User: The target is a toxin from Cocleimonas: MANREILLRPLAEKDLEAIYDYSYQEFGEKRAVEYIHNLNKAFIKIADNPNLGSQCNYVKSGLLSFHVISHIVFFRATKTQISIIRVLHKSMDYPRHF

My starting binder is a nanobody, numbered sequentially along its chain: QVQLQESGGGLVQAGGSLRLSCAASGNISSFNVMGWYRQAPGKERELVAGIIYDVITTYADSVKGRFTISRDNAKNTVYLQMNSLKPEDTAVYYCAVGRQGPSFRVGEMDYWGQGTQVTVSS

A model of the two together, with the target as the first chain:
């Protein structure tokens, strides 16, 4: 039973749009849809168990990260909610995007 | 093949509350993205609140903390609870559903309701 609400912050929503558009251009609709679906499933997974995330305090204090395929999901967690802050490609310089 | 019907709009004083409902008919099992949008005269239709897979939510900054989107799967209905209403919330409110994807962009939603007027007097 998922007890935490999952809030997708505006910048993370924009990140997903960009990922979809890039994936669509490069690999077509079927692959882009599947990729976004996998990212959304990861959000549900970390809401059930935030301990799956790694601390990344070097980026920002209290920030957690979770790897999904070629992207990293950056989030914060409380007892009742996770907030999805950014979804960045694994090759990016993360501090520059916060 | 899918029809959406909004209800719950009306006239309310600033600071008041309204609850909008969007009842869906037809098979929406493949539609994982649902949203509430609004359009004031002379403005573009904008996302107010969205929900993906019944559990992942997003809100426009202008309504954050005041509005809550939720879904009742048993009744095939999406709700928008609007608290602490302001005159700038005055608009026609629309619900919409989409199959998937990343976004609540207006051009990517598959079905739209007819809209319900919300008017907030000062």
């Amino acid at each position: 039973m998922a007890n935490r609400e999952i809030l997708l912050r505006p910048l993370a929503e924009k990140d997903l749009e960009a990922i979809y558009d890039y994936s669509y251009q490069e690999f077509g609709e079927k692959r882009a849809v599947e990729y976004i679906h996998n990212l959304n499933k990861a959000f549900i997974k970390i809401a059930d168990n935030p301990n799956l995330g790694s601390q990344c305090n070097y980026v920002k204090s209290g920030l957690l990260s979770f790897h999904v395929i070629s992207h990293i999901v950056f989030f914060r967690a409380t007892k009742t909610q996770i907030s999805i802050i950014r979804v960045l490609h694994k090759s990016m310089d993360y501090p520059r995007h916060f | 093949q899918v029809q959406l019907q909004e209800s719950g709009g009306g006239l309310v004083q600033a600071g008041g509350s309204l609850r909008l409902s969007c009842a869906a008919s037809g098979n929406i099992s493949s539609f994982n993205v649902m949203g509430w949008y609004r359009q004031a005269p002379g403005k573009e239709r904008e996302l107010v609140a969205g929900i993906i897979y019944d559990v992942i939510t997003t809100y426009a900054d202008s309504v954050k903390g005041r509005f809550t989107i939720s879904r009742d799967n048993a009744k095939n209905t999406v709700y928008l609870q609007m608290n602490s209403l302001k005159p700038e919330d005055t608009a026609v409110y629309y619900c919409a559903v989409g199959r998937q994807g990343p976004s609540f962009r207006v051009g990517e939603m598959d079905y739209w309701g007819q809209g319900t007027q919300v008017t907030v007097s000062s």

What does the site look like?

Expert: It combines a target strand, Glu5 to Leu8, with helices carrying Glu17, Tyr20, Ile36, Asn40 and Asp48. The binder's CDR2 pairs with the strand, while CDR3 lies against the helices. All structures and outcomes here are computed, not measured.

User: Before I order V55R/S103R, does it hurt binding?

Expert: No, it is predicted to help, and becomes the reference for the next step. Binder Val55 rests against target Ile44. Arg55 instead hydrogen-bonds to the backbone of target Arg4 and Ile6 and forms a salt bridge with Asp48. Binder residue 103 moves from target Glu17 to Tyr20. Arginine's reach and charge plausibly suit this surface, though either substitution could be responsible.

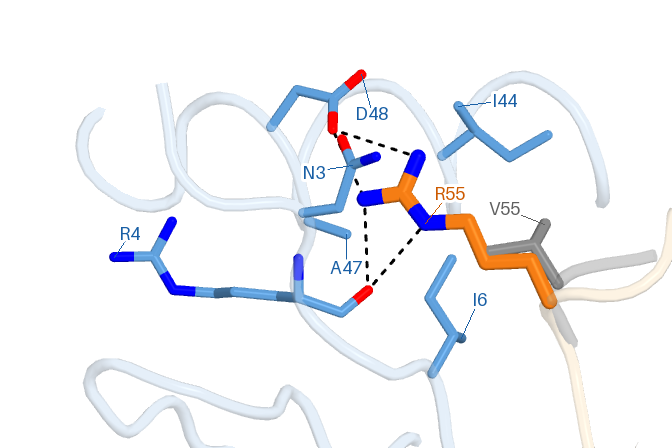
V55R near target Arg4, Ile6, Ile44 and Asp48, with the old side chain gray, the new one orange and target residues blue. These views use one predicted model apiece and draw its polar contacts as dashes; a bond that most other predictions lack is treated as absent in the text.

User: I'm worried T57L/P102N might wreck binding. Should I be?

Expert: No, it should enhance predicted binding, so both substitutions carry forward. Binder Leu57 keeps the backbone pairing with target Ile6 and Leu8, trading threonine's extra hydrogen bond for packing against Glu5. Binder Pro102 touches target Leu16, Ile36 and Asn40, whereas Asn102 finds no stable partner. These contacts don't readily explain the gain.

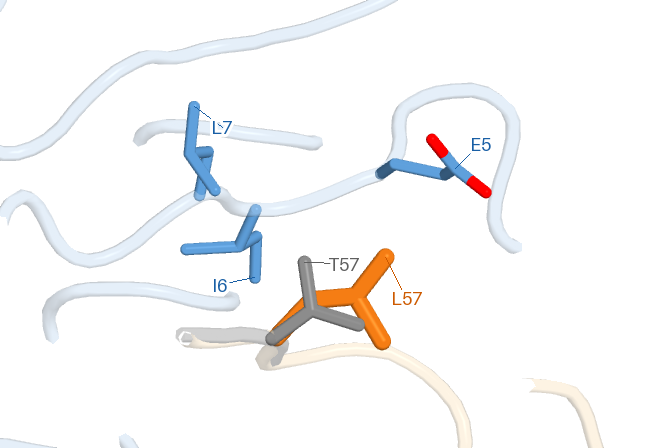
T57L beside target Glu5, Ile6 and Leu7.

User: Rate I52L/R105H as positive, negative or null for affinity.

Expert: Positive, by prediction, making this the reference. Binder residue 52 only grazes target Asn40 either way. Binder His105 stays against target Glu17 but loses arginine's salt bridge with Asp21. Meanwhile, binder Asn102 settles against target Ile36 and hydrogen-bonds to Val33 and Asn40, so the benefit may come from a better-seated CDR3.

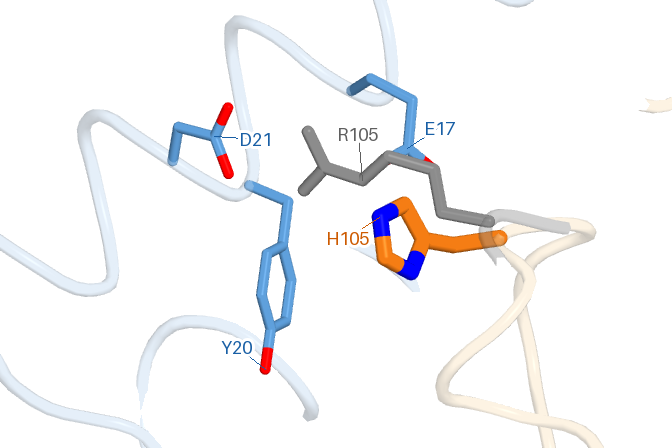
R105H near target Glu17, Tyr20 and Asp21.

User: I need a binder at least as good as the reference. Does N102S/F104I clear that bar?

Expert: No, it is predicted to fall far short. Binder Ser102 loses asparagine's contacts with target Val33, Ile36 and Asn40, and binder Ile104 loses phenylalanine's contact with target Leu8. Both side chains may be too short.

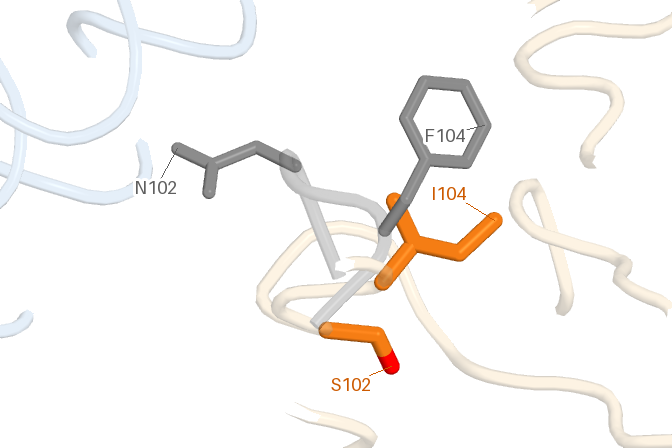
N102S/F104I, with the old binder laid onto the new pose.

User: Does Y59Q/R103K hurt binding?

Expert: Yes, predicted binding suffers badly. Binder Tyr59 packs against target Leu7, which glutamine hardly reaches. Binder Lys103 keeps target Tyr20, but loses Ile36 and switches its salt bridge from Glu17 to Asp21. Positive charge alone may not replace arginine's broad, flat tip.

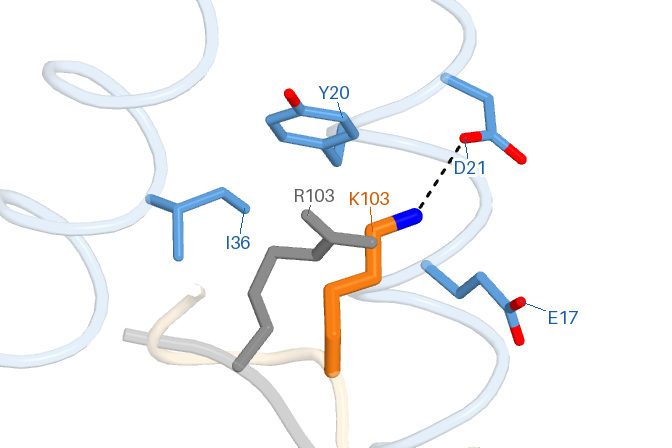
R103K among target Glu17, Tyr20, Asp21 and Ile36.

User: Should I worry about Y53N/Y59F?

Expert: Yes, binding is predicted to worsen sharply. Binder Asn53 loses tyrosine's packing against target Asn40, while binder Phe59 still meets target Leu7. The missing ring at 53 is therefore a suspect, though binder Arg103 also loses its salt bridge.

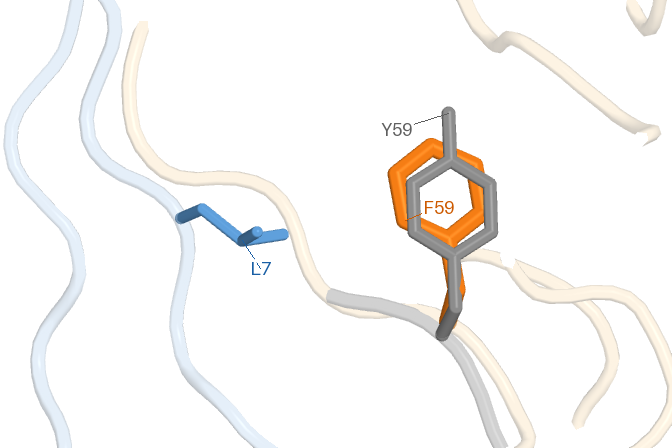
Y59F beside target Leu7.

User: Is R55K/I56W positive, negative or null?

Expert: Strongly negative, in the prediction. In the reference, binder Arg55 ties the target strand to Asp48, and binder Ile56 fits against target Ile6 and Asn40. Tryptophan may be too bulky there, but the variant has no reliable pose from which to read contacts.

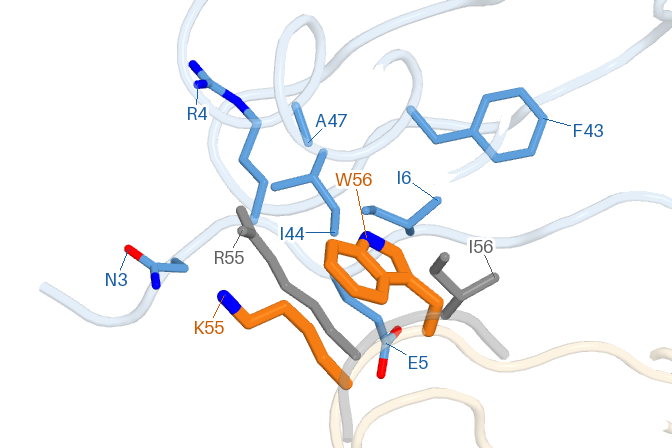
R55K/I56W laid onto the reference pose, near target Arg4, Ile6, Phe43 and Ile44.

User: Does R55H/Y59M at least match the reference?

Expert: No, its predicted binding is far poorer. Histidine lacks binder Arg55's reach and dependable charge for target Asp48, and methionine removes the ring facing target Leu7. These are only possible causes, since the variant's placement is uncertain.

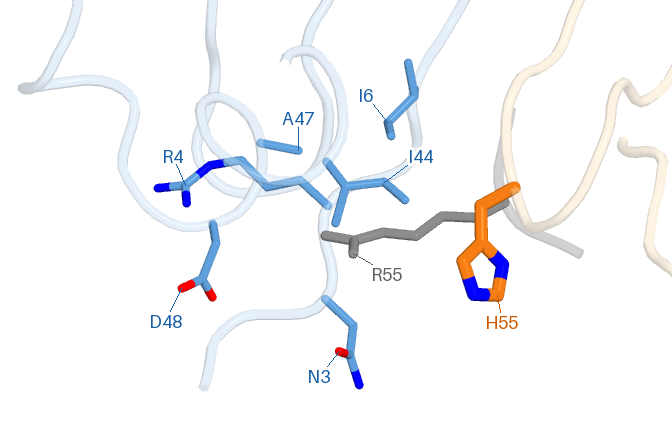
R55H near target Arg4, Ile6 and Asp48.

User: Before L52S/R103Y goes on the order sheet, does it harm binding?

Expert: Yes, a large loss is predicted. Binder Ser52 gives up a faint contact with target Asn40. Binder Tyr103 lies against target Glu17 and Tyr20 and hydrogen-bonds to Asp21, but a neutral ring cannot keep arginine's salt bridge. Its neighbor Asn102 also lets go of target Val33 and Ile36.

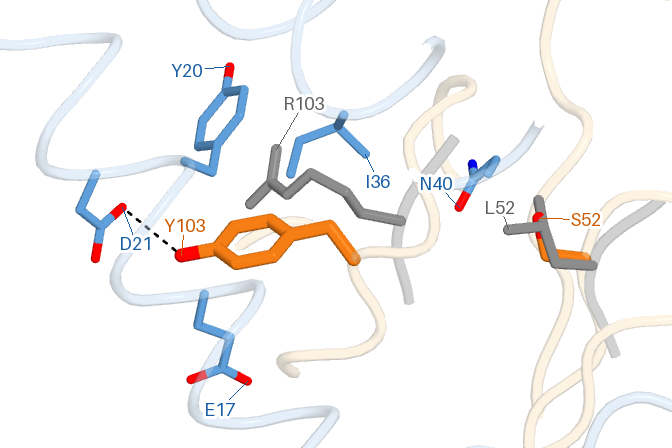
L52S/R103Y with target Glu17, Tyr20, Asp21, Ile36 and Asn40.

User: Might R55G/H105R wreck binding?

Expert: Yes, it is expected to be much weaker. Binder Gly55 merely brushes target Ile6, losing arginine's hydrogen bonds and salt bridge, and the pose shifts. Binder Arg105 adds salt bridges with target Glu17 and Asp21, which apparently cannot compensate.

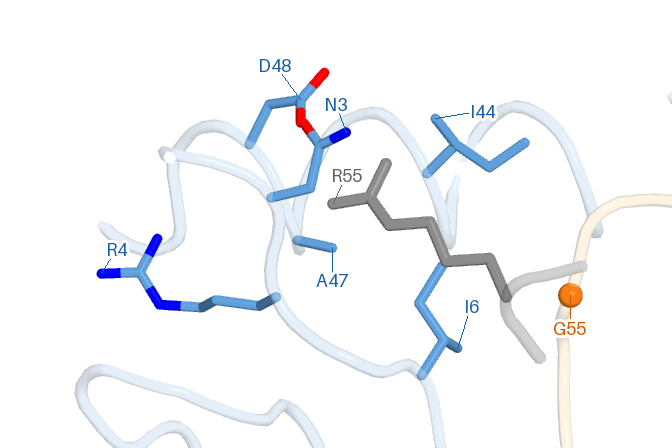
R55G near target Arg4, Ile6 and Asp48.

User: How would you rate L52R/Y59H for affinity?

Expert: Very negative, as modelled. Binder Arg52 replaces a marginal contact with a salt bridge to target Glu13. However, binder His59 leaves target Leu7 and only skims Leu8 and Pro10, while binder Thr58 and Asn102 lose packing. The new charge pair seems not to repay those losses.

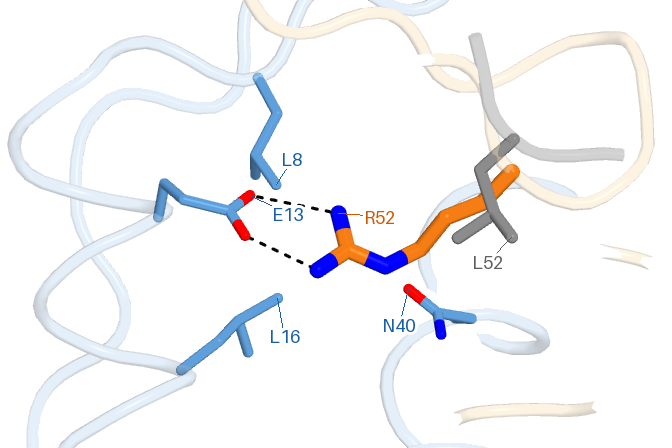
L52R among target Leu8, Glu13, Leu16 and Asn40.

User: Does Y53F/R55T clear the bar set by the reference?

Expert: No, it is predicted to miss widely. Binder Phe53 keeps target Asn40 and adds Ile36 and His37. Binder Thr55, though, abandons the target strand and Asp48 for a hydrogen bond to Asn40, and the binder shifts. Losing the arginine anchor is the likelier cause.

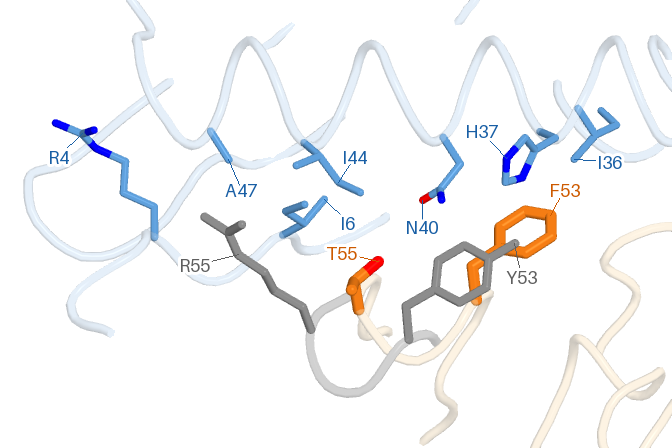
Y53F/R55T near target Ile6, Ile36, His37 and Asn40.

User: Would R55G/T58R hurt binding?

Expert: Yes, predicted binding drops steeply, with no trustworthy pose. Glycine removes the binder side chain that reaches target Asp48. Arginine may also crowd the spot where binder Thr58 packs against target Leu8 and hydrogen-bonds to its backbone.

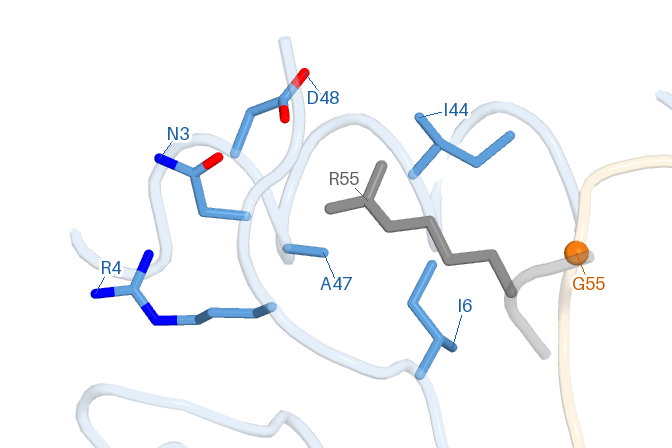
R55G beside target Asn3, Arg4, Ile6 and Asp48.

User: I'm uneasy about R55T/R103T. Should I be?

Expert: Yes, binding is predicted to be far worse. The binder loses the arginines that pair with target Asp48 and Glu17, and short, neutral threonines probably cannot stand in. The modelled complex is too uncertain to show new contacts.

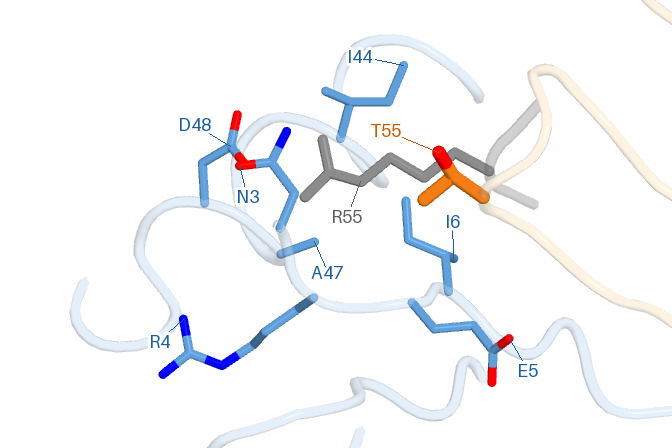
R55T laid onto the reference pose, near target Arg4, Ile6 and Asp48.

User: Positive, negative or null for T58I/F104L?

Expert: Negative, by a large predicted margin. Binder Ile58 touches target Leu8 and Glu13 but lacks threonine's hydroxyl for bonding to the Leu8 backbone. Binder Leu104 loses phenylalanine's contact with that same leucine. Hydrophobicity alone seems insufficient around it.

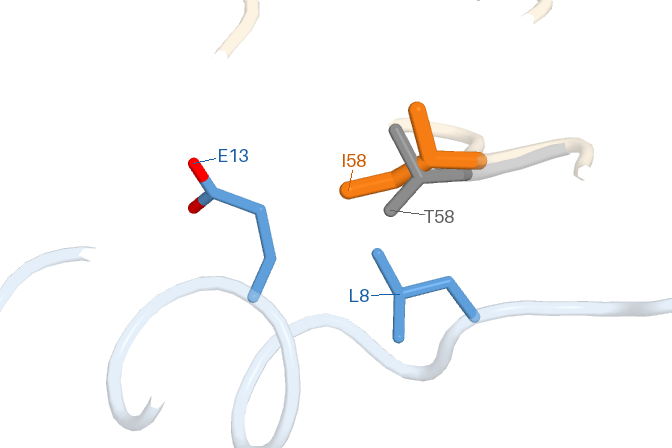
T58I beside target Leu8 and Glu13.

User: Is L57G/N102S at least as good as the reference?

Expert: No, the prediction puts it far below. Binder Gly57 keeps the backbone pairing but loses target Glu5, and its flexibility may loosen the strand. Binder Ser102 touches target Ile36 without asparagine's hydrogen bonds to Val33 and Asn40.

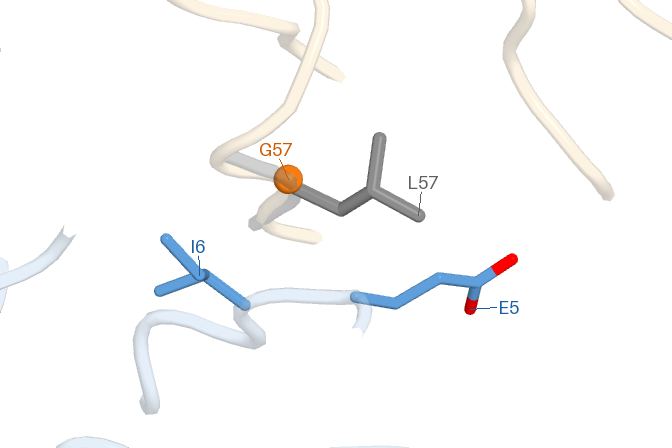
L57G beside target Glu5 and Ile6.

User: Which design is best overall?

Expert: The reference from the third step, carrying I52L/V55R/T57L/P102N/S103R/R105H. It is predicted to bind far better than the start, with a confidently modelled interface: QVQLQESGGGLVQAGGSLRLSCAASGNISSFNVMGWYRQAPGKERELVAGILYDRILTYADSVKGRFTISRDNAKNTVYLQMNSLKPEDTAVYYCAVGRQGNRFHVGEMDYWGQGTQVTVSS

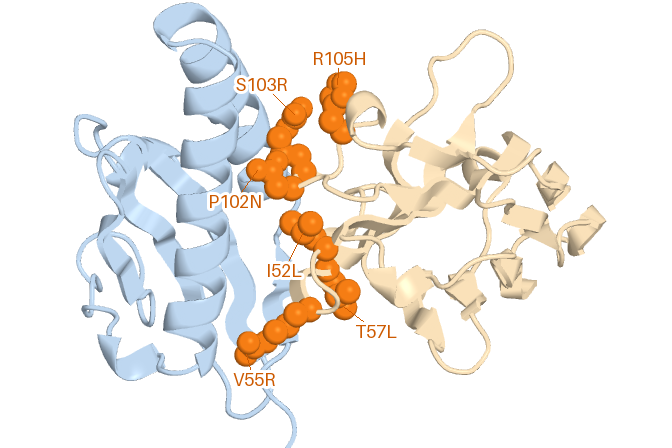
The final complex, with the target pale blue, the binder pale orange and side chains that differ from the start as orange spheres.

User: What does this target want from a binder?

Expert: The predictions favor a CDR2 paired with the target backbone at Ile6 and Leu8. On the binder, that goes with long, positive Arg55 reaching target Asp48, aliphatic Ile56 and Leu57, a hydroxyl at Thr58, and aromatic rings at 53 and 59.

In CDR3, they favor Asn102 for hydrogen bonds to the target helix, Arg103 for target Glu17 and Tyr20, Phe104 for target Leu8, and His105 against target Glu17.

They argue against replacing Arg55 or Arg103, shrinking residues 102 and 104, or chasing new salt bridges at the expense of existing contacts. Every step changes two residues, so each single-position preference remains an inference.